# Fitting a nanobody to a DUF427 domain

A surface made largely of loops poses an awkward chemical problem: a binder must cover exposed rings while accommodating the charged and polar groups among them. The target here was such a surface, on a DUF427 domain-containing protein from Pseudomonadota. All structures and binding effects described are computed predictions, not laboratory measurements.

Target sequence: MSKSPGHQQWPEHKVQEQHLDQRVQVEINDEVVTESNDVIKVDEDHCPSRYYFPRSDVRMDKLEQSPATTKCPFKGAAHYYHLNLGDKKFEDAVWTYEEPYEEHRELKDRLAFYDDKFPDIHIELGYQE

Starting nanobody: QVQLVESGGGSVQAGGSLRLSCAASGQTSGLLILGWFRQAPGKEREGVAALNSFDGSTYYADSVKGRFTVSLDNAKNTVYLQMNSLKPEDTALYYCAANYNWYPDALSADEYKYWGQGTQVTVSA

Backbone model:
């Protein structure tokens, strides 16, 4: 498996994926907008934990495509969605990797939420099954 | 933790040039976005220029395009802001900022976690 360009440049920088055994939900102002038992947690050095949800578990009707893109040296090009909930719009609050680098191919098309930028977005790990 | 220290501020007449420096130290591996912000008295902090350290992409506020250039010296972990054709409205306290994450709006202050102390730039008519 080939190393991402970022890992080649910064070989000590860790980006670790973990499939979670527990239910994870995303709440915004006490409304659950996403819930899944098929979440990949990503822990990256110096970064907050990110939770990647399969699209089938996300309220896609709340997402509006954004022209924004970014490039992660370790994961690839990210594409963004706005999150619309009631009369509130959270701009570029959700992202996805459509063509992640090979070492992170399991993140393909999953959605992650920008909870550190938007304090109203809460990610909760459930212990009940 | 990364630490950012700005230098190179000062006073200059309109039409002049200044070069600001921001030296990064500490946990510099993986610093992905580096930016320059400014705040004039009584105004909100605004993004001026930013650079993606991985692919070299640069971003500029419309008010400074063609006059300011951001660059990075990886060997010295130092980002520069070359300011040419300075105007009195460029007078402000200039801050260096950085993050390990890259957000879509590289000129939004909300997207930067680490900040320097600022260096004053004063442009007289």
């Amino acid at each position: 498996m080939s190393k991402s360009p970022g890992h080649q440049q910064w070989p000590e920088h860790k980006v670790q994926e973990q499939h979670l055994d527990q239910r994870v939900q995303v709440e915004i102002n006490d409304e659950v907008v996403t819930e899944s038992n098929d979440v990949i947690k990503v822990d990256e050095d110096h970064c907050p934990s990110r939770y990647y949800f399969p699209r089938s578990d996300v309220r896609m009707d709340k997402l509006e495509q954004s022209p924004a893109t970014t490039k992660c040296p370790f994961k690839g090009a990210a594409h963004y969605y706005h999150l619309n909930l009631g009369d509130k719009k959270f701009e570029d609050a959700v992202w996805t990797y459509e063509e992640p680098y090979e070492e992170h191919r399991e993140l393909k098309d999953r959605l992650a939420f920008y909870d550190d930028k938007f304090p109203d977005i809460h990610i909760e790990l459930g212990y009940q099954e | 933790q990364v630490q950012l220290v700005e230098s190179g501020g000062g006073s200059v007449q309109a039409g002049g040039s200044l070069r600001l420096s921001c030296a990064a130290s500490g946990q510099t591996s993986g610093l992905l976005i580096l930016g320059w912000f400014r705040q004039a008295p009584g105004k909100e902090r605004e993004g001026v220029a930013a650079l993606n350290s991985f692919d070299g992409s640069t971003y500029y506020a419309d008010s400074v395009k063609g006059r300011f250039t951001v660059s990075l010296d990886n060997a010295k972990n130092t980002v520069y802001l070359q300011m040419n054709s300075l105007k009195p409205e460029d007078t402000a306290l200039y801050y260096c900022a950085a993050n390990y994450n890259w957000y879509p709006d590289a000129l939004s202050a909300d997207e930067y976690k680490y900040w320097g102390q600022g260096t004053q730039v004063t442009v007289s008519a």

Residues are numbered sequentially along each chain, not by an antibody scheme. Every mutation was in the nanobody, and each variant was built on and compared with the incumbent, the best design so far.

## CDR3 beside target Tyr80

The first variant, Pro104Thr, replaced a CDR3 proline that lay against target Ala68, Thr70, Tyr80 and Asp92. Predicted affinity fell steeply. Of those partners, threonine kept only Tyr80, while binder Tyr103 lost target Tyr114 and binder Glu111 lost its salt bridge to target Lys117. The proline probably both filled this patch and held the loop in shape.

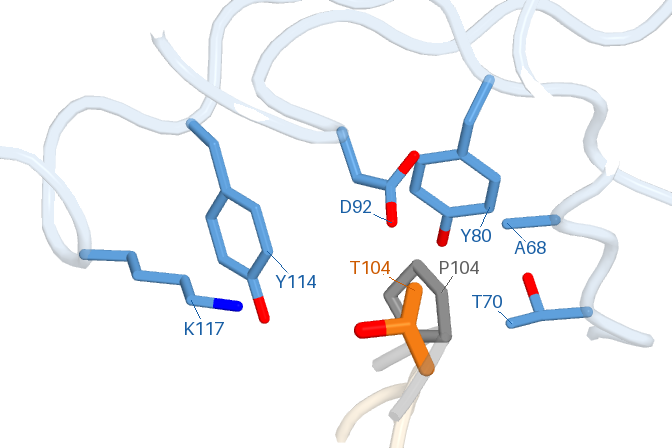
Pro104Thr near target Ala68, Thr70, Tyr80 and Asp92, with the old side chain gray, the new one orange and target residues blue. Throughout, dashed lines are the polar contacts of just the one model drawn; some don't hold up in repeat predictions, and the text doesn't count them.

## Contacts across the CDR loops

Asn52Asp and Tyr100Thr were tried together. In CDR2, Asn52 had grazed target Lys71; in CDR3, Tyr100 had rested on target His46. The variant ranked far lower. It could not be placed reliably on the target, so neither mutation could be singled out.

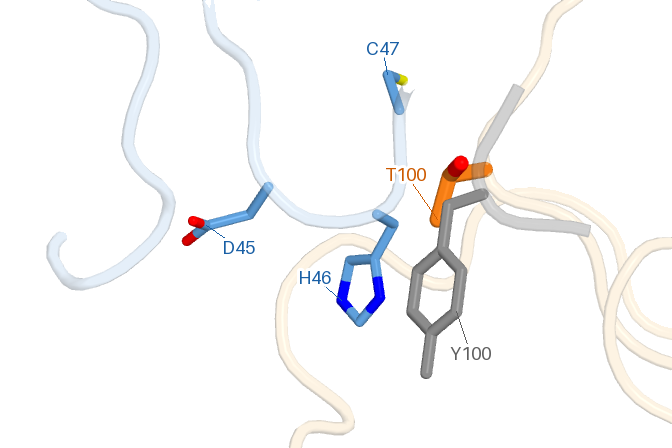
Tyr100Thr beside target Asp45, His46 and Cys47.

Ser53Leu changed a residue at the fringe of target Trp10, and its companion Tyr103Trp enlarged the ring lying on target Tyr114. Predicted affinity stayed about level, and the incumbent was kept. Leu53 found no lasting partner and Trp103 only brushed target Thr70, suggesting that the extra bulk went unused.

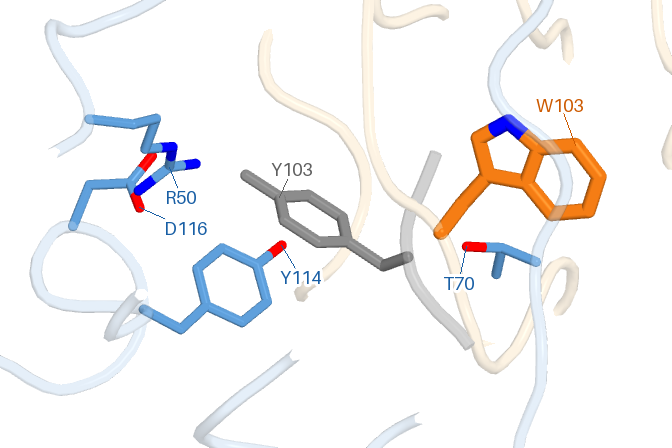
Tyr103Trp among target Arg50, Thr70, Tyr114 and Asp116.

Phe54Leu removed an aromatic ring from target Pro5, Trp10 and Pro73, while Tyr103Phe took the hydroxyl off the ring touching target Tyr114. This pair ranked much lower, with no dependable binding geometry. Flat rings stack well on proline and tryptophan, so leucine may have been a poor substitute, but the missing hydroxyl could also have mattered.

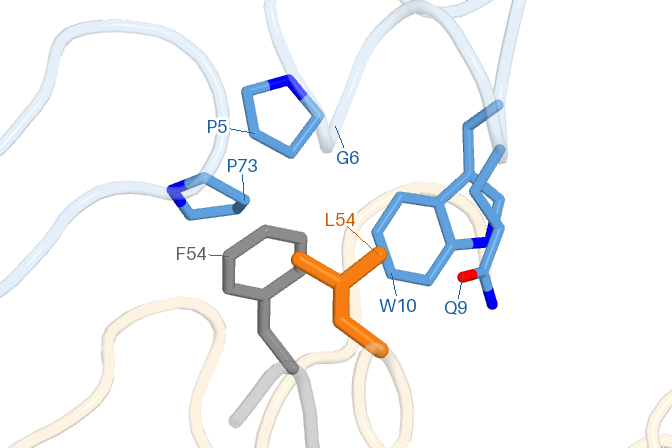
Phe54Leu near target Pro5, Trp10 and Pro73.

Ser29Leu, at a CDR1 position skimming target Trp10 and His46, was combined with Pro104Val on the Tyr80 patch. Predicted affinity dropped sharply, and the complex was too uncertain to interpret. The result fitted a need for proline at 104, although Leu29 may have contributed.

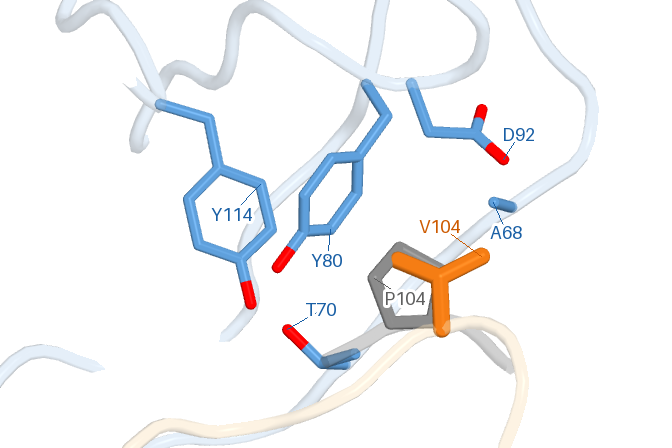
Pro104Val facing target Ala68, Thr70, Tyr80 and Asp92.

Leu32Phe enlarged the side chain on target Pro73, and Tyr100Arg put a positive charge in place of the ring on target His46. The variant ranked far below the incumbent. No convincing arrangement emerged, leaving crowding and charge as unresolved possibilities.

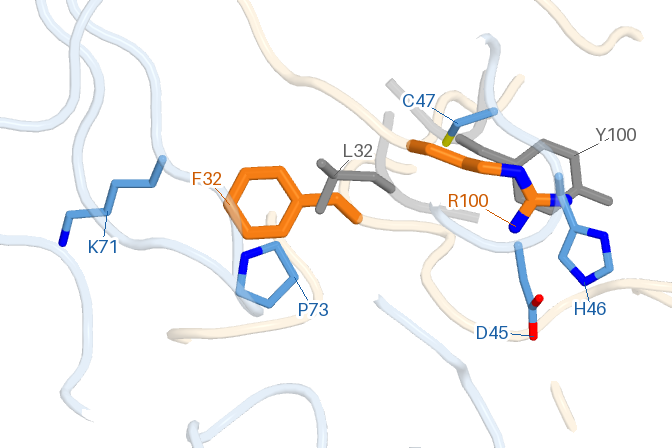
Tyr100Arg and Leu32Phe, with target His46, Cys47, Lys71 and Pro73.

## Around target Thr70 and Trp10

Trp102Tyr shrank the CDR3 ring that covered target Thr70 and Lys71. The ranking hardly moved, and the incumbent stayed. Tyrosine retained only Thr70, so the broader reach of tryptophan appeared dispensable.

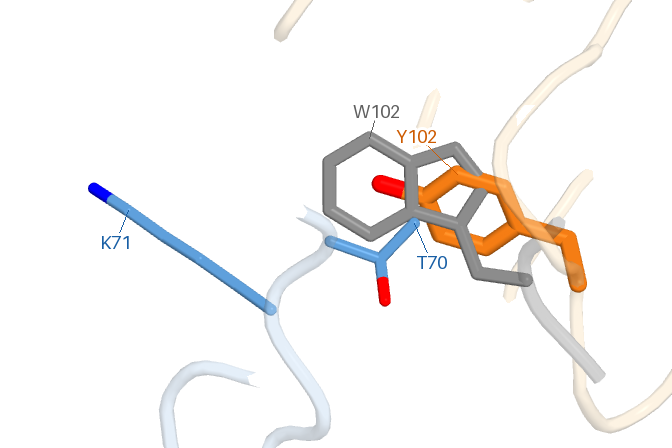
Trp102Tyr beside target Thr70 and Lys71.

Ser29Thr added a methyl group near target Trp10 and His46, while Asn101Ala shortened the residue lying against target Cys47. A large fall in predicted affinity followed. Thr29 settled against Trp10, but Ala101 scarcely reached Cys47. That lost packing was a plausible cause, though neither mutation was tested alone.

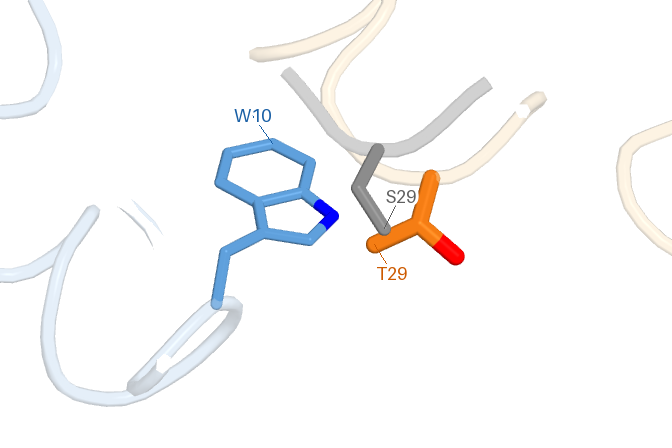
Ser29Thr next to target Trp10.

Gly30Pro, where glycine had made only glancing contact with target Trp10, was paired with Trp102Tyr at target Thr70 and Lys71. Predicted affinity rose, and both mutations entered the incumbent.

Pro30 nestled against target Trp10 and Phe74. Tyr102 kept Thr70 and hydrogen-bonded through its own backbone to target Tyr114. Binder Thr28 and Ser29 gained hydrogen bonds to target His46 and His13 respectively, while binder Gln27 left His46 and binder Phe54 left Trp10. Since Trp102Tyr alone had been neutral, the gain probably came from the proline, alone or in concert with the tyrosine. Its ring offered a nonpolar face and may have stiffened CDR1.

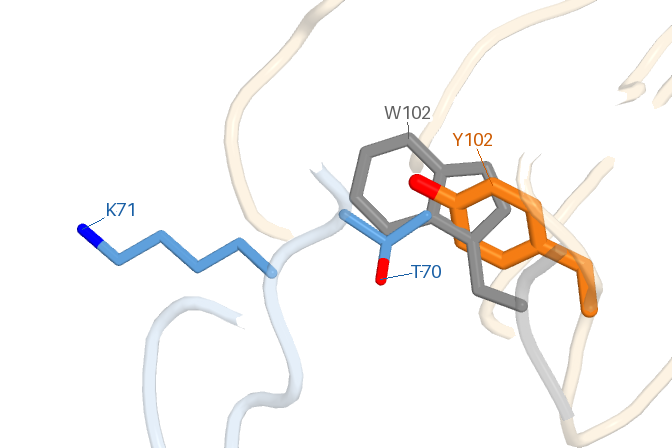
Trp102Tyr with target Thr70 and Lys71.

## The target's aromatic patches and lysines

Pro30Val and Pro104Tyr replaced the proline on target Trp10 and Phe74 and the one now touching target Tyr80 and Asp92. The variant ranked far lower and had no reliable placement. Both loops may have lost useful rigidity, but the two effects could not be separated.

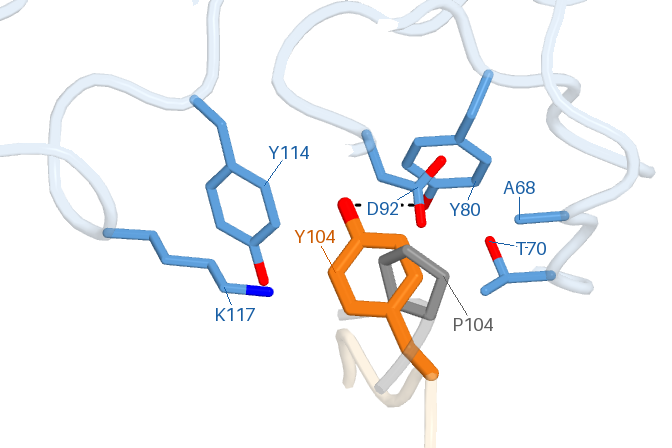
Pro104Tyr near target Thr70, Tyr80 and Asp92.

Asn52Asp was then combined with Asp105Asn, altering residues at the edges of target Lys71 and Lys117 respectively. Predicted affinity fell. Asp52 still only grazed Lys71, and Asn105 had no persistent partner. Binder Asp55 gained a salt bridge to Lys71 and binder Glu111 a hydrogen bond to target Tyr114. However, binder Pro30, Phe54 and Tyr102 lost their packing on target Phe74, Lys71 and Thr70 respectively. The new polar contacts apparently did not make up for those losses.

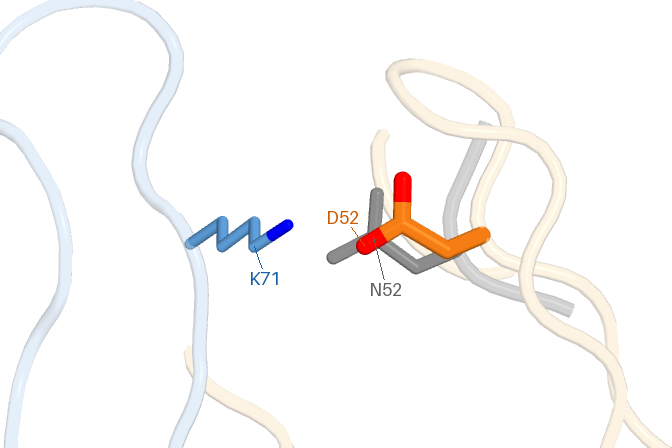
Asn52Asp beside target Lys71.

## Beside target His46

Tyr100Asn exchanged the ring on target His46 for a small, neutral amide. This variant ranked higher and became the incumbent. Asn100 still lay against His46, and binder Lys113 gained a hydrogen bond to that histidine's backbone. The smaller side chain may have made room for the lysine to approach.

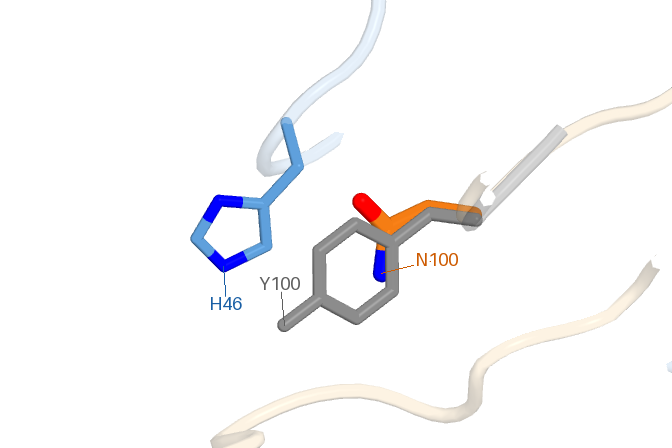
Tyr100Asn against target His46.

Asn100Asp gave the same His46 contact a negative charge with little change of shape. Predicted affinity fell heavily. The contact survived, although binder Pro104 slipped off target Thr70, a change that seemed too small to explain the drop. A carboxylate may have been costly to bury near target Glu44 and Asp45.

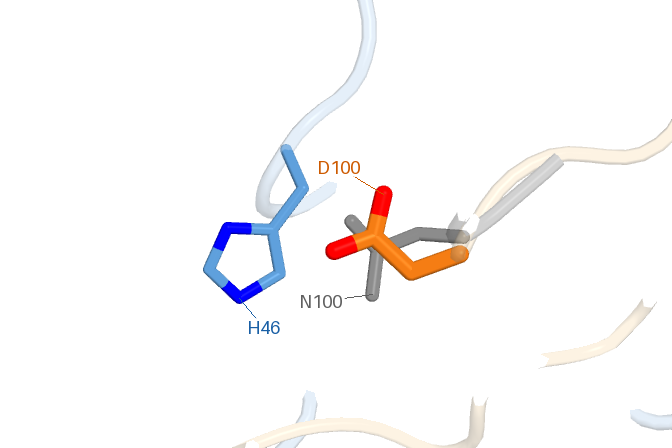
Asn100Asp against target His46.

## From target Pro73 to Lys117

Leu32Glu introduced an acid where leucine had covered target Pro73. It ranked lower than the incumbent. Glutamate still reached Pro73 but sat close to target Glu44, where like charges probably repelled.

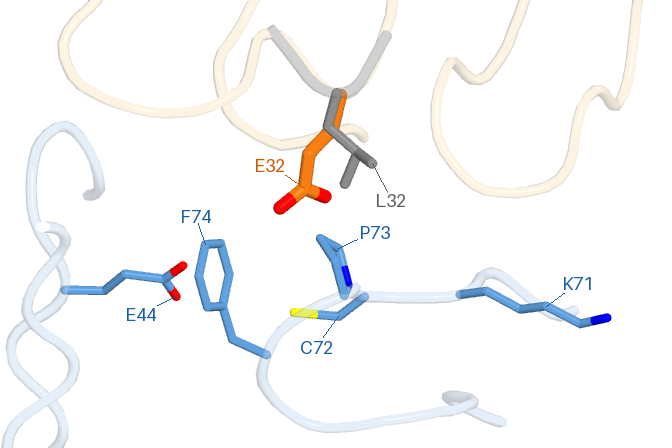
Leu32Glu near target Glu44 and Pro73.

Tyr103His was paired with Ala106Thr. In the incumbent, Tyr103 lay on target Tyr114 and hydrogen-bonded to target Arg50, whereas Ala106 had no regular partner. Predicted affinity rose, and both mutations were kept.

His103 gave up Arg50 but hydrogen-bonded to the backbone of target Asp92 and fitted against Asp92, Tyr114 and Lys117. Binder Asp55 and Asp105 gained salt bridges to target Lys71 and Lys117 respectively. The compact, polar ring plausibly suited this mixed surface. Thr106 remained without a steady contact, though an indirect contribution could not be excluded.

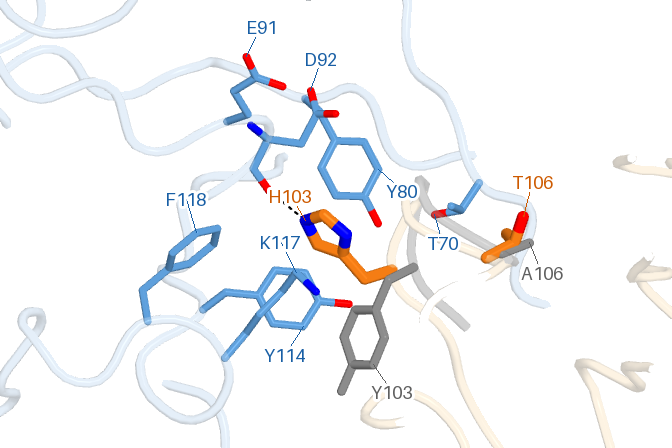
Tyr103His and Ala106Thr, with target Tyr80, Asp92, Tyr114 and Lys117.

## The assembled interface

The best design overall carried Gly30Pro, Tyr100Asn, Trp102Tyr, Tyr103His and Ala106Thr. It ranked far above the starting nanobody, and its interface was modelled with confidence.

Final nanobody: QVQLVESGGGSVQAGGSLRLSCAASGQTSPLLILGWFRQAPGKEREGVAALNSFDGSTYYADSVKGRFTVSLDNAKNTVYLQMNSLKPEDTALYYCAANNNYHPDTLSADEYKYWGQGTQVTVSA

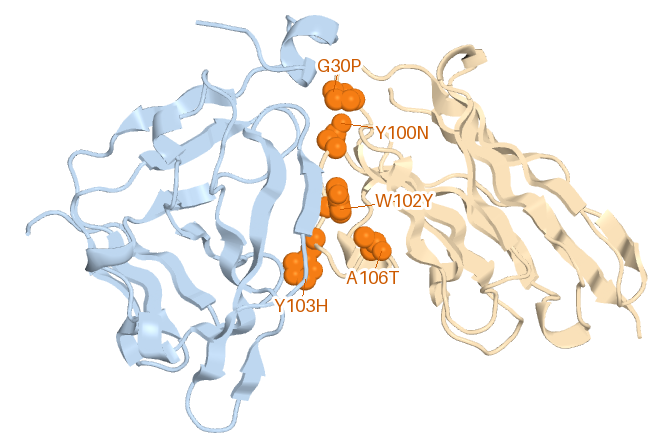
The final complex, with the target pale blue, the binder pale orange and side chains that differ from the start as orange spheres.

## What this target asks of a binder

The predictions favored close nonpolar packing on the target's rings: binder Pro30 on Trp10 and Phe74, Leu32 and Phe54 on Pro73, and Pro104 on the Tyr80 patch. In CDR3 they favored a small neutral amide at 100 beside target His46, asparagine at 101 on target Cys47, tyrosine or tryptophan at 102 on target Thr70, and histidine at 103 between target Asp92 and Tyr114. Several of these preferences rested on paired mutations and were correspondingly less certain.

Polar contacts completed the modelled interface. Binder Thr28, Ser29 and Lys113 hydrogen-bonded to the target's histidines, binder Asp55 paired with target Lys71, and binder Asp105, Asp110 and Glu111 paired with target Lys117. The predictions argued against acids at binder positions 32 and 100, and against replacing Pro104, since every variant that did so ranked far lower.